# Changing a minibinder against a Nocardia beta-sandwich protein

The target was the LtfC/p132/Gp6 beta-sandwich domain-containing protein from Nocardia.

Target sequence: MTSTEPLIPPPATRTLPVSLDSDLVVDFRNRNPDDHTQFIDYPAGVTGVLTIYQDLKTASTERITAEGIPSGYHCVIKVPASDLNAVKAGTLWSFRLAYPDTDFVDGTYDKAVVNGEIVRSDGRAS

Starting minibinder: MLKIKPNSSEVKEYTFTMPEEDAGKFEDILKEILEEDDDNDPVVVIFQKLKDGIVEFQIIFIPI

Computed backbone of the complex, before any changes:
């Protein structure tokens, strides 16, 4: 693959752009499987979790975690600029949904939706 | 100012910048894109406020 644009990712892989002094607002929308032009509400009780794996700085894994509670078909995650300004390009990130499910010992079924690398749209290394 | 250009023809990603007062038009733009798209991939909207009253929207399709 020779493109300088994001590669055609394997399923569930995408870059997440960040920029200096910009808050990040990401809306993970639940697309209607029966009508691709429409969105459909998330089931009640679902939580969205975005994680940025900031493990490049220390011997320990440091993480930025931001949660969103869906409202209708929107799952909005907000990450303040102060958390993002030091994040390096190439840092791993993920988004998952946690569905209430008493069949699991911790009470939720966690579904990984997307992961990938941070890209700096401001051109910085960090 | 409204700019409509996909980032790459191989990956369904769109980036728009527009004055903040025009941000209400974003949903109509997204609807047009969805109507021409025959995949059921989940959609991510990324919103950032830029300087001087400009906002940036990115639309990313996530293959499952």

All structures and outcomes here were computational predictions about the interface, not measurements.

## The binder's second strand and nearby positions

Round 1 made the changes Val45→Ile/Phe47→Arg/Phe61→Asn. In the binder's second strand, Val45 and Phe47 formed backbone hydrogen bonds with the target's Asp27 and Val25, and their side chains rested on its Arg29 and Val25, respectively. The backbone of Phe61, in the third strand, bonded to the target's Arg14. The variant ranked far worse than the starting design. It could not be placed reliably on the target, and no single change could be blamed.

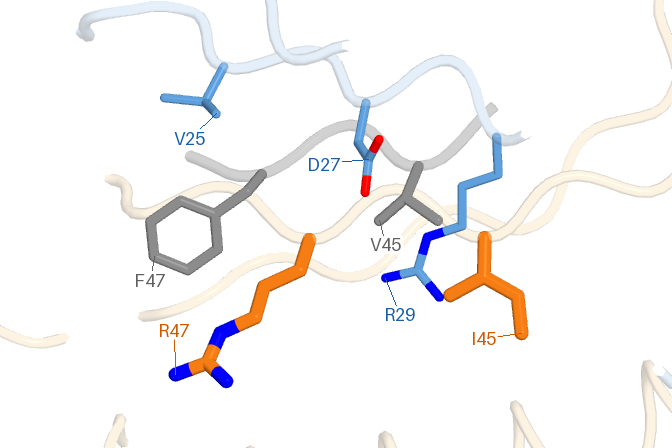
Val45→Ile and Phe47→Arg overlaid on the starting pose, with old side chains in gray, new ones in orange and the target's Val25, Asp27 and Arg29 in blue. Dashes in these pictures mark polar contacts in a single prediction; a bond that most other predictions lack is treated as absent in the text.

Round 2 tried Asp41→Trp/Val45→Asn/Phe61→Tyr, revisiting two of those positions along with a loop residue whose backbone bonded to the target's Arg31. The combination was computed to be highly unfavorable, and its binding pose was uncertain. Asparagine suits a strand less well than valine, which may have contributed.

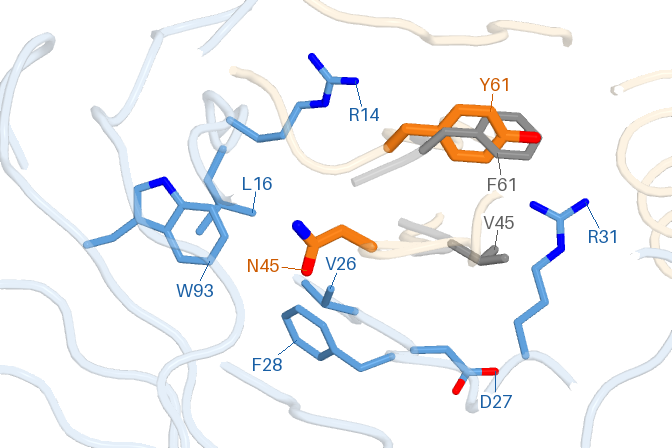
Val45→Asn and Phe61→Tyr overlaid on the starting pose, near the target's Arg14, Asp27 and Phe28.

In round 3, Asp38→Gln altered a binder loop residue that only grazed the target's His36. The change was predicted to be harmless, with no real gain, and was not kept. Glutamine was just as peripheral, suggesting that the charge here mattered little.

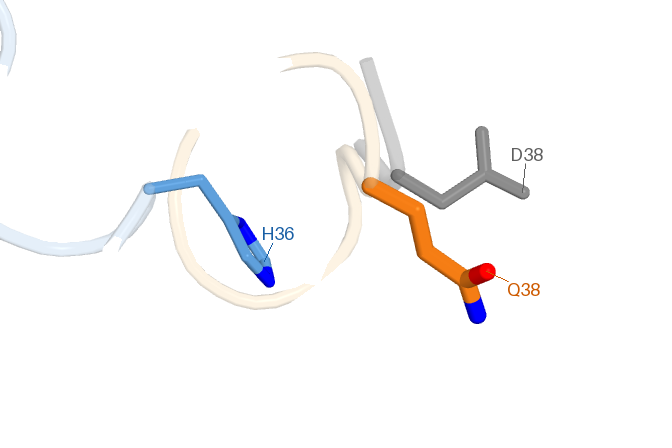
Asp38→Gln beside the target's His36.

Round 4 tested Val45→Thr alone, at the position that paired with the target's Asp27 and leaned on its Arg29. It ranked worse, with no dependable pose. Threonine keeps valine's shape but trades a methyl for a hydroxyl, so the position probably needed a nonpolar surface to meet the carbon stem of the arginine.

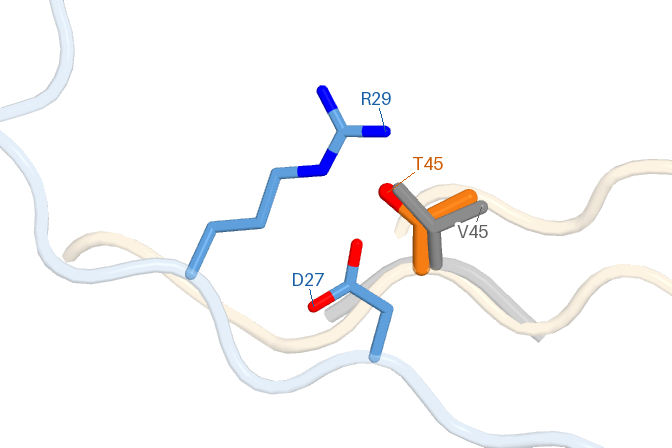
Val45→Thr overlaid on the starting pose, with the target's Asp27 and Arg29.

Round 5, Phe47→Tyr, added a hydroxyl to the ring lying against the target's Val25. The ranking hardly moved, and phenylalanine stayed. Tyrosine preserved both the backbone bond and the side-chain contact, and its hydroxyl apparently found nothing useful to do.

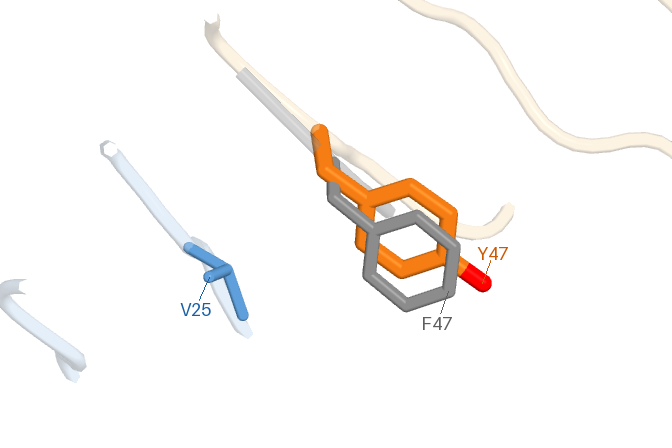
Phe47→Tyr next to the target's Val25.

Round 6 made Val43→Ser. This valine paired its backbone with the target's Arg29 and nestled against its Arg31 and Phe39. The change was predicted to be harmful, and the binder's placement became uncertain. A small polar side chain likely gave up both nonpolar contact and some of valine's preference for a strand.

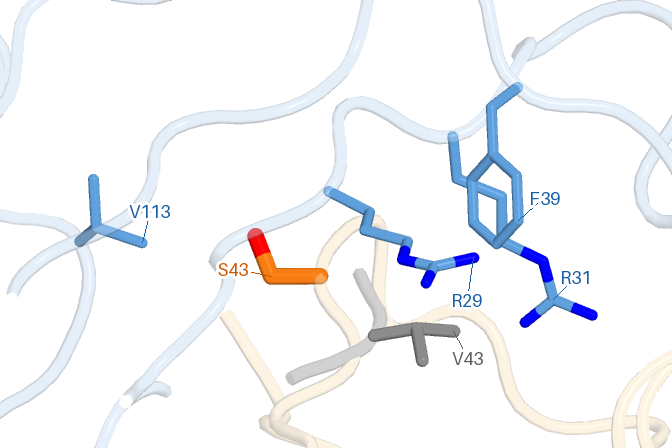
Val43→Ser overlaid on the starting pose, among the target's Arg29, Arg31 and Phe39.

## The hydrophobic face of the target

Round 7 tried Val44→Met, where the binder's valine touched the target's Phe28. This ranked better and became the parent sequence, the design against which further changes were compared. Methionine kept Phe28 and also reached the target's Val26 and Trp93, while the binder's Ile62 and Pro63 picked up contacts with Phe28 and Arg14, respectively. Side chains alternate sides along a strand, and this one faced a greasy patch that a longer, flexible residue seemed to fill more fully.

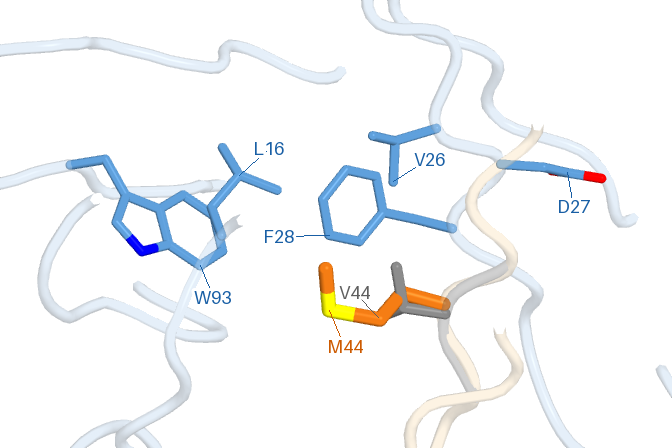
Val44→Met with target residues including Val26, Phe28 and Trp93.

In round 8, Ile46→Val shortened a side chain that sat against the target's Pro17 and Val26. The effect was computed to be neutral, so the parent kept isoleucine. Valine reached the same two residues, implying that the extra carbon was dispensable.

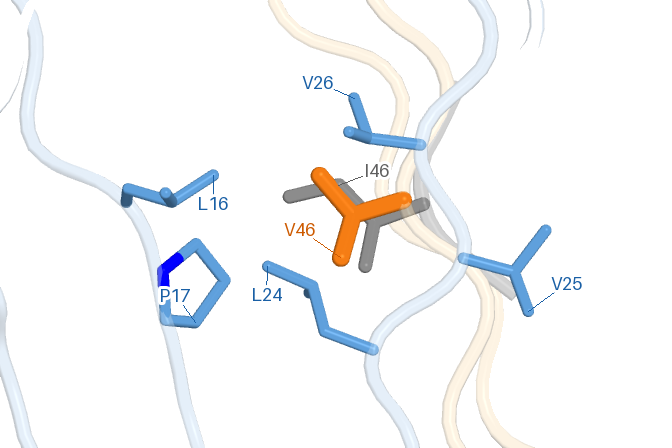
Ile46→Val near the target's Pro17 and Val26.

Round 9 applied Phe47→Arg by itself, replacing the ring on the target's Val25. It ranked far below the parent and yielded no trustworthy pose. Losing the ring's contact may have been more than this version of the binder could absorb.

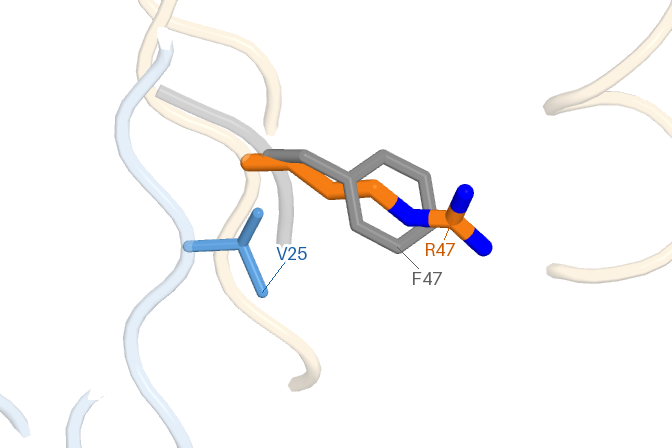
Phe47→Arg beside the target's Val25.

Round 10 made Gln48→Leu farther along the strand, where glutamine only brushed the target's Pro17. The change was predicted to be helpful and joined Met44 in the parent sequence. Leucine settled against the target's Pro17, Val18 and Leu24, a nonpolar cluster that plausibly suited it better than a polar amide. Other contacts shifted too: the binder's Met44 traded the target's Trp93 for Phe95, Pro42 gained the target's Phe28, and Val45 lost its touch on Arg29.

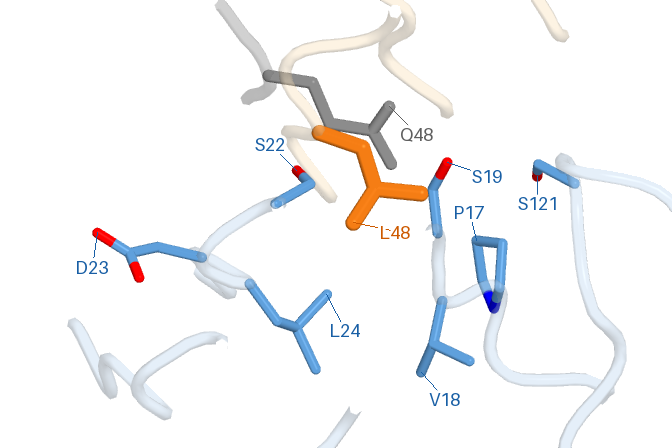
Gln48→Leu with target residues including Pro17, Val18 and Leu24.

Round 11 repeated Phe47→Arg on the new parent, in which phenylalanine still lay on the target's Val25. The result was computed to be strongly unfavorable, again without a reliable pose. Leucine next door was evidently not enough to accommodate the change.

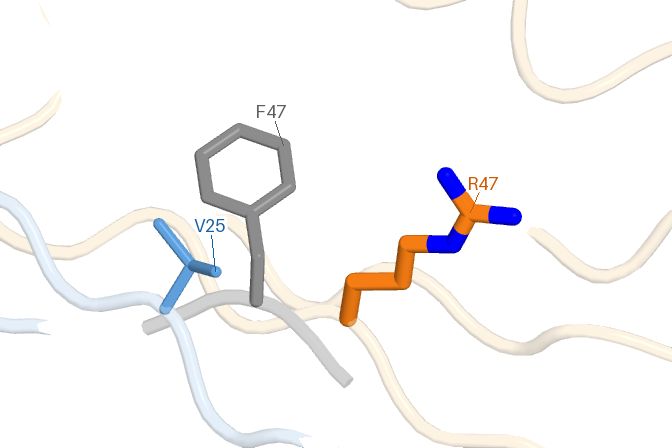
Phe47→Arg and the target's Val25.

Round 12 tested Ile62→Leu in the third strand, where isoleucine contacted the target's Phe28, Val113 and Val114. It ranked far worse. Leucine kept Val114 and touched Ala12 but lost Phe28 and Val113, and the binder's Leu34, Glu35 and Pro42 each lost a contact too. The two side chains are isomers, so shape was the likely issue: isoleucine branches closer to the backbone, which favors strands and puts its bulk in a different place.

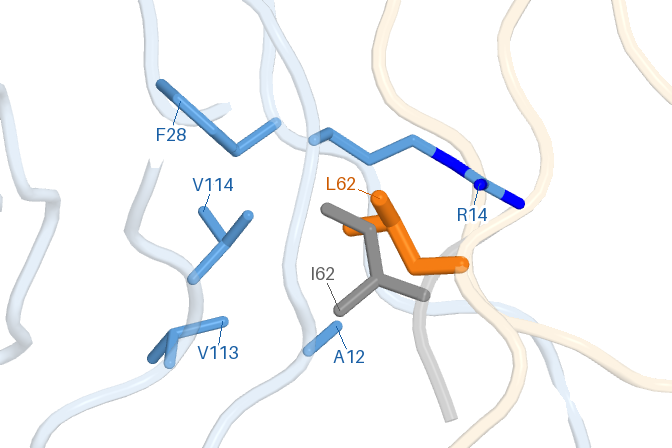
Ile62→Leu among the target's Ala12, Phe28, Val113 and Val114.

## The helix, the strands and the loops

Round 13 combined Leu30→Ile/Ile46→Met/Leu48→Ile. In the binder's helix, Leu30 touched the target's Phe39. On the strand, Ile46 now met the target's Leu16 and Pro17, and Leu48 its Pro17, Val18 and Leu24. The set was predicted to be very harmful. Ile30 and Met46 retained their predecessors' partners, and Met46 added the target's Val26, but Ile48 only skimmed Pro17. That lost packing was a plausible cause, although it was not tested separately.

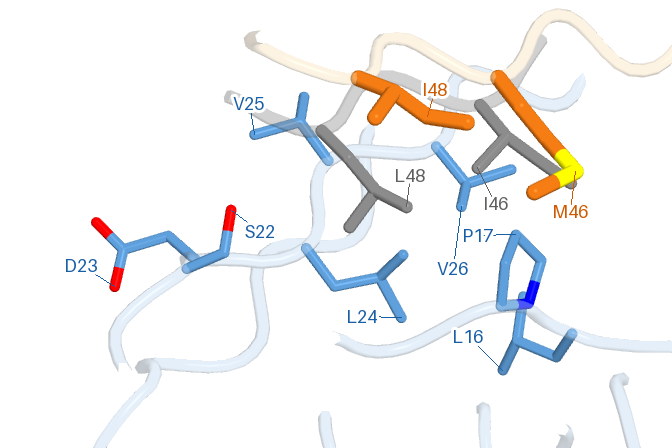
Ile46→Met and Leu48→Ile near the target's Leu16, Pro17, Leu24 and Val26.

Round 14 brought Phe26→Ile/Glu27→Asn/Leu50→Gln. In the helix, Glu27 formed a salt bridge with the target's Arg29, which Phe26 lightly touched. Leu50, on the second strand, had faint contact with the target's Ser19 and Ser121. Together the changes ranked much worse than the parent. Asn27 offered Arg29 only a hydrogen bond, and neither Ile26 nor Gln50 held a consistent contact with the target. Losing the charge pair may have hurt, but so might altering two hydrophobic residues that could have supported the binder's fold.

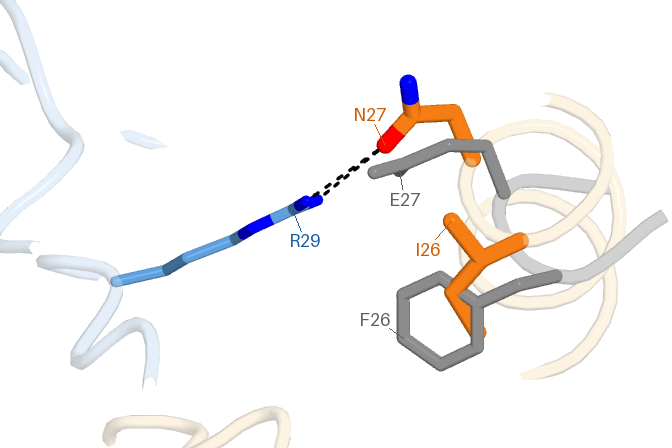
Glu27→Asn and Phe26→Ile beside the target's Arg29.

Round 15 made Val45→Ile/Phe47→Arg/Gln58→Thr. In the parent, Val45 bonded to the backbone of the target's Asp27, Phe47 paired with and covered its Val25, and Gln58, in the third strand, rested on its Pro17. The combination was computed to be favorable, and all three changes entered the parent sequence. Ile45 kept its backbone bond and restored contact with the target's Arg29. Arg47 kept its backbone bond without packing against Val25, and Thr58 had only a glancing contact with Pro17. Contacts also rearranged around the target's Arg31, Pro33 and His36.

Arginine at 47 had ranked far worse alone, and also alongside Ile45 and Asn61 in round 1, so its effect appeared to depend on the surrounding sequence. Isoleucine and threonine both favor strands and may have steadied the binder's sheet, but the contacts did not settle which change deserved credit.

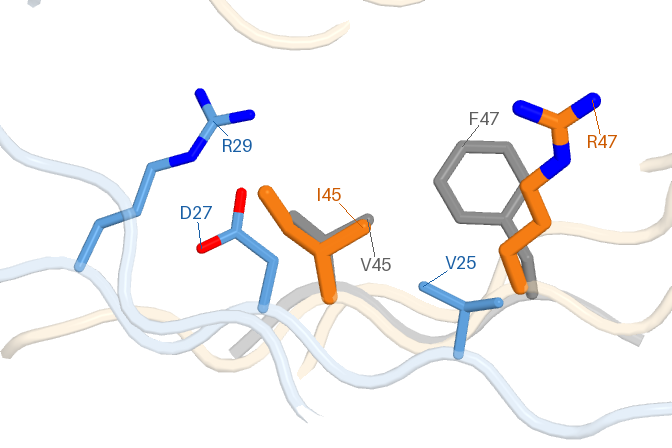
Val45→Ile and Phe47→Arg along the target's Val25, Asp27 and Arg29.

Round 16 changed three loop residues, Asp38→Pro/Pro42→Gly/Ile64→Leu. Asp38 sat at the fringe of the target's His36, Pro42 lay against its Phe28 and Asn30, and Ile64 against its Lys111 and Val113. The variant ranked far worse, and no pose could be assigned with confidence. Adding proline in one place and swapping it for flexible glycine in another could have reshaped the loop leading into the second strand, though Leu64 may also have contributed.

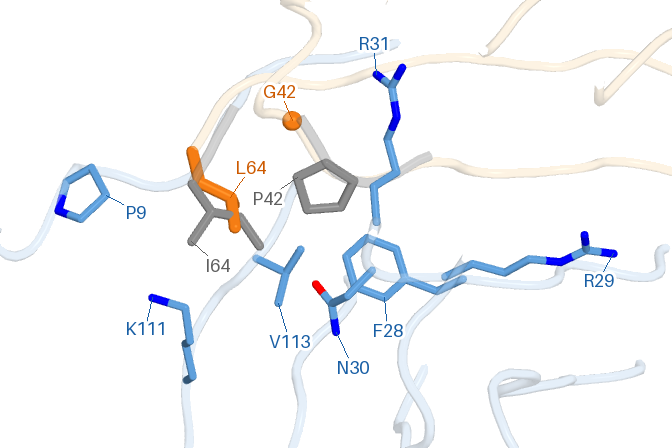
Ile64→Leu and Pro42→Gly overlaid on the parent's pose, near the target's Phe28, Asn30, Lys111 and Val113.

Round 17 retried Ile62→Leu on the updated parent, where isoleucine still met the target's Phe28, Val113 and Val114. It was predicted to be severely harmful. Leucine left all three and touched the target's Arg31 instead, while the binder's Asp37, Asp39 and Ile64 each lost a contact. Two similar outcomes in different backgrounds pointed to a preference for isoleucine's shape.

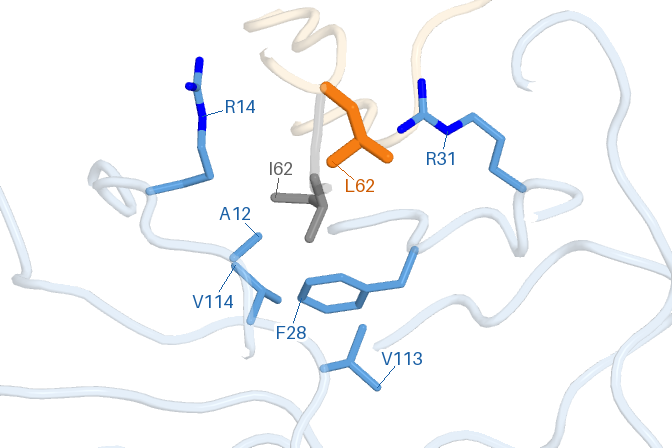
Ile62→Leu with the target's Phe28, Arg31, Val113 and Val114.

## The whole interface

The best design was the one from round 15, carrying Val44→Met/Val45→Ile/Phe47→Arg/Gln48→Leu/Gln58→Thr. It ranked far better than the starting design, and its interface was predicted with confidence.

Final sequence: MLKIKPNSSEVKEYTFTMPEEDAGKFEDILKEILEEDDDNDPVMIIRLKLKDGIVEFTIIFIPI

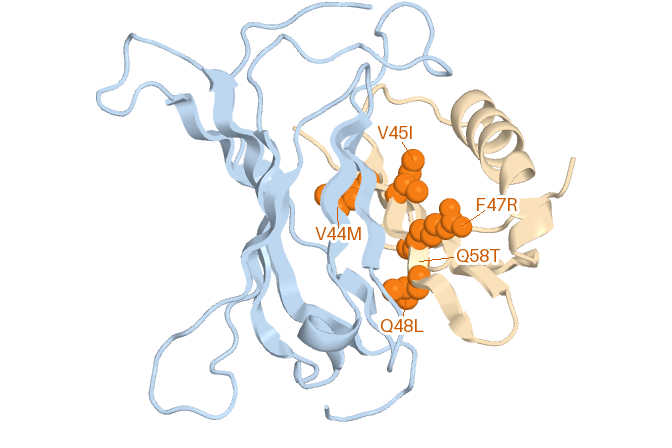
The final complex, with the target in pale blue, the binder in pale orange and the side chains that differ from the start as orange spheres.

The predictions favored a binder that extended the target's sheet, with binder positions 43, 45 and 47 pairing backbone to backbone with the target's Arg29, Asp27 and Val25. Nonpolar, branched side chains suited 43 and 45, while serine at 43 and threonine at 45 ranked worse. Position 47 accepted phenylalanine or tyrosine, but arginine only in the company of Ile45 and Thr58.

On the strand's other face, the predictions favored hydrophobic residues of the right reach: methionine at 44 for the patch around the target's Phe28, Trp93 and Phe95, isoleucine or valine at 46 by its Pro17, and leucine at 48 for its Pro17, Val18 and Leu24. In the third strand, isoleucine at 62 covered the target's Phe28, Val113 and Val114, and leucine was a substitution to avoid.

The best model also retained salt bridges from the binder's Glu27 and Asp37 to the target's Arg29 and Arg31, with the binder's Leu30 and Leu34 against the target's Phe39. None of these was tested alone. Overall, the predictions favored keeping the strand pairing intact and filling the nonpolar patches beside it, without assuming that leucine and isoleucine were interchangeable.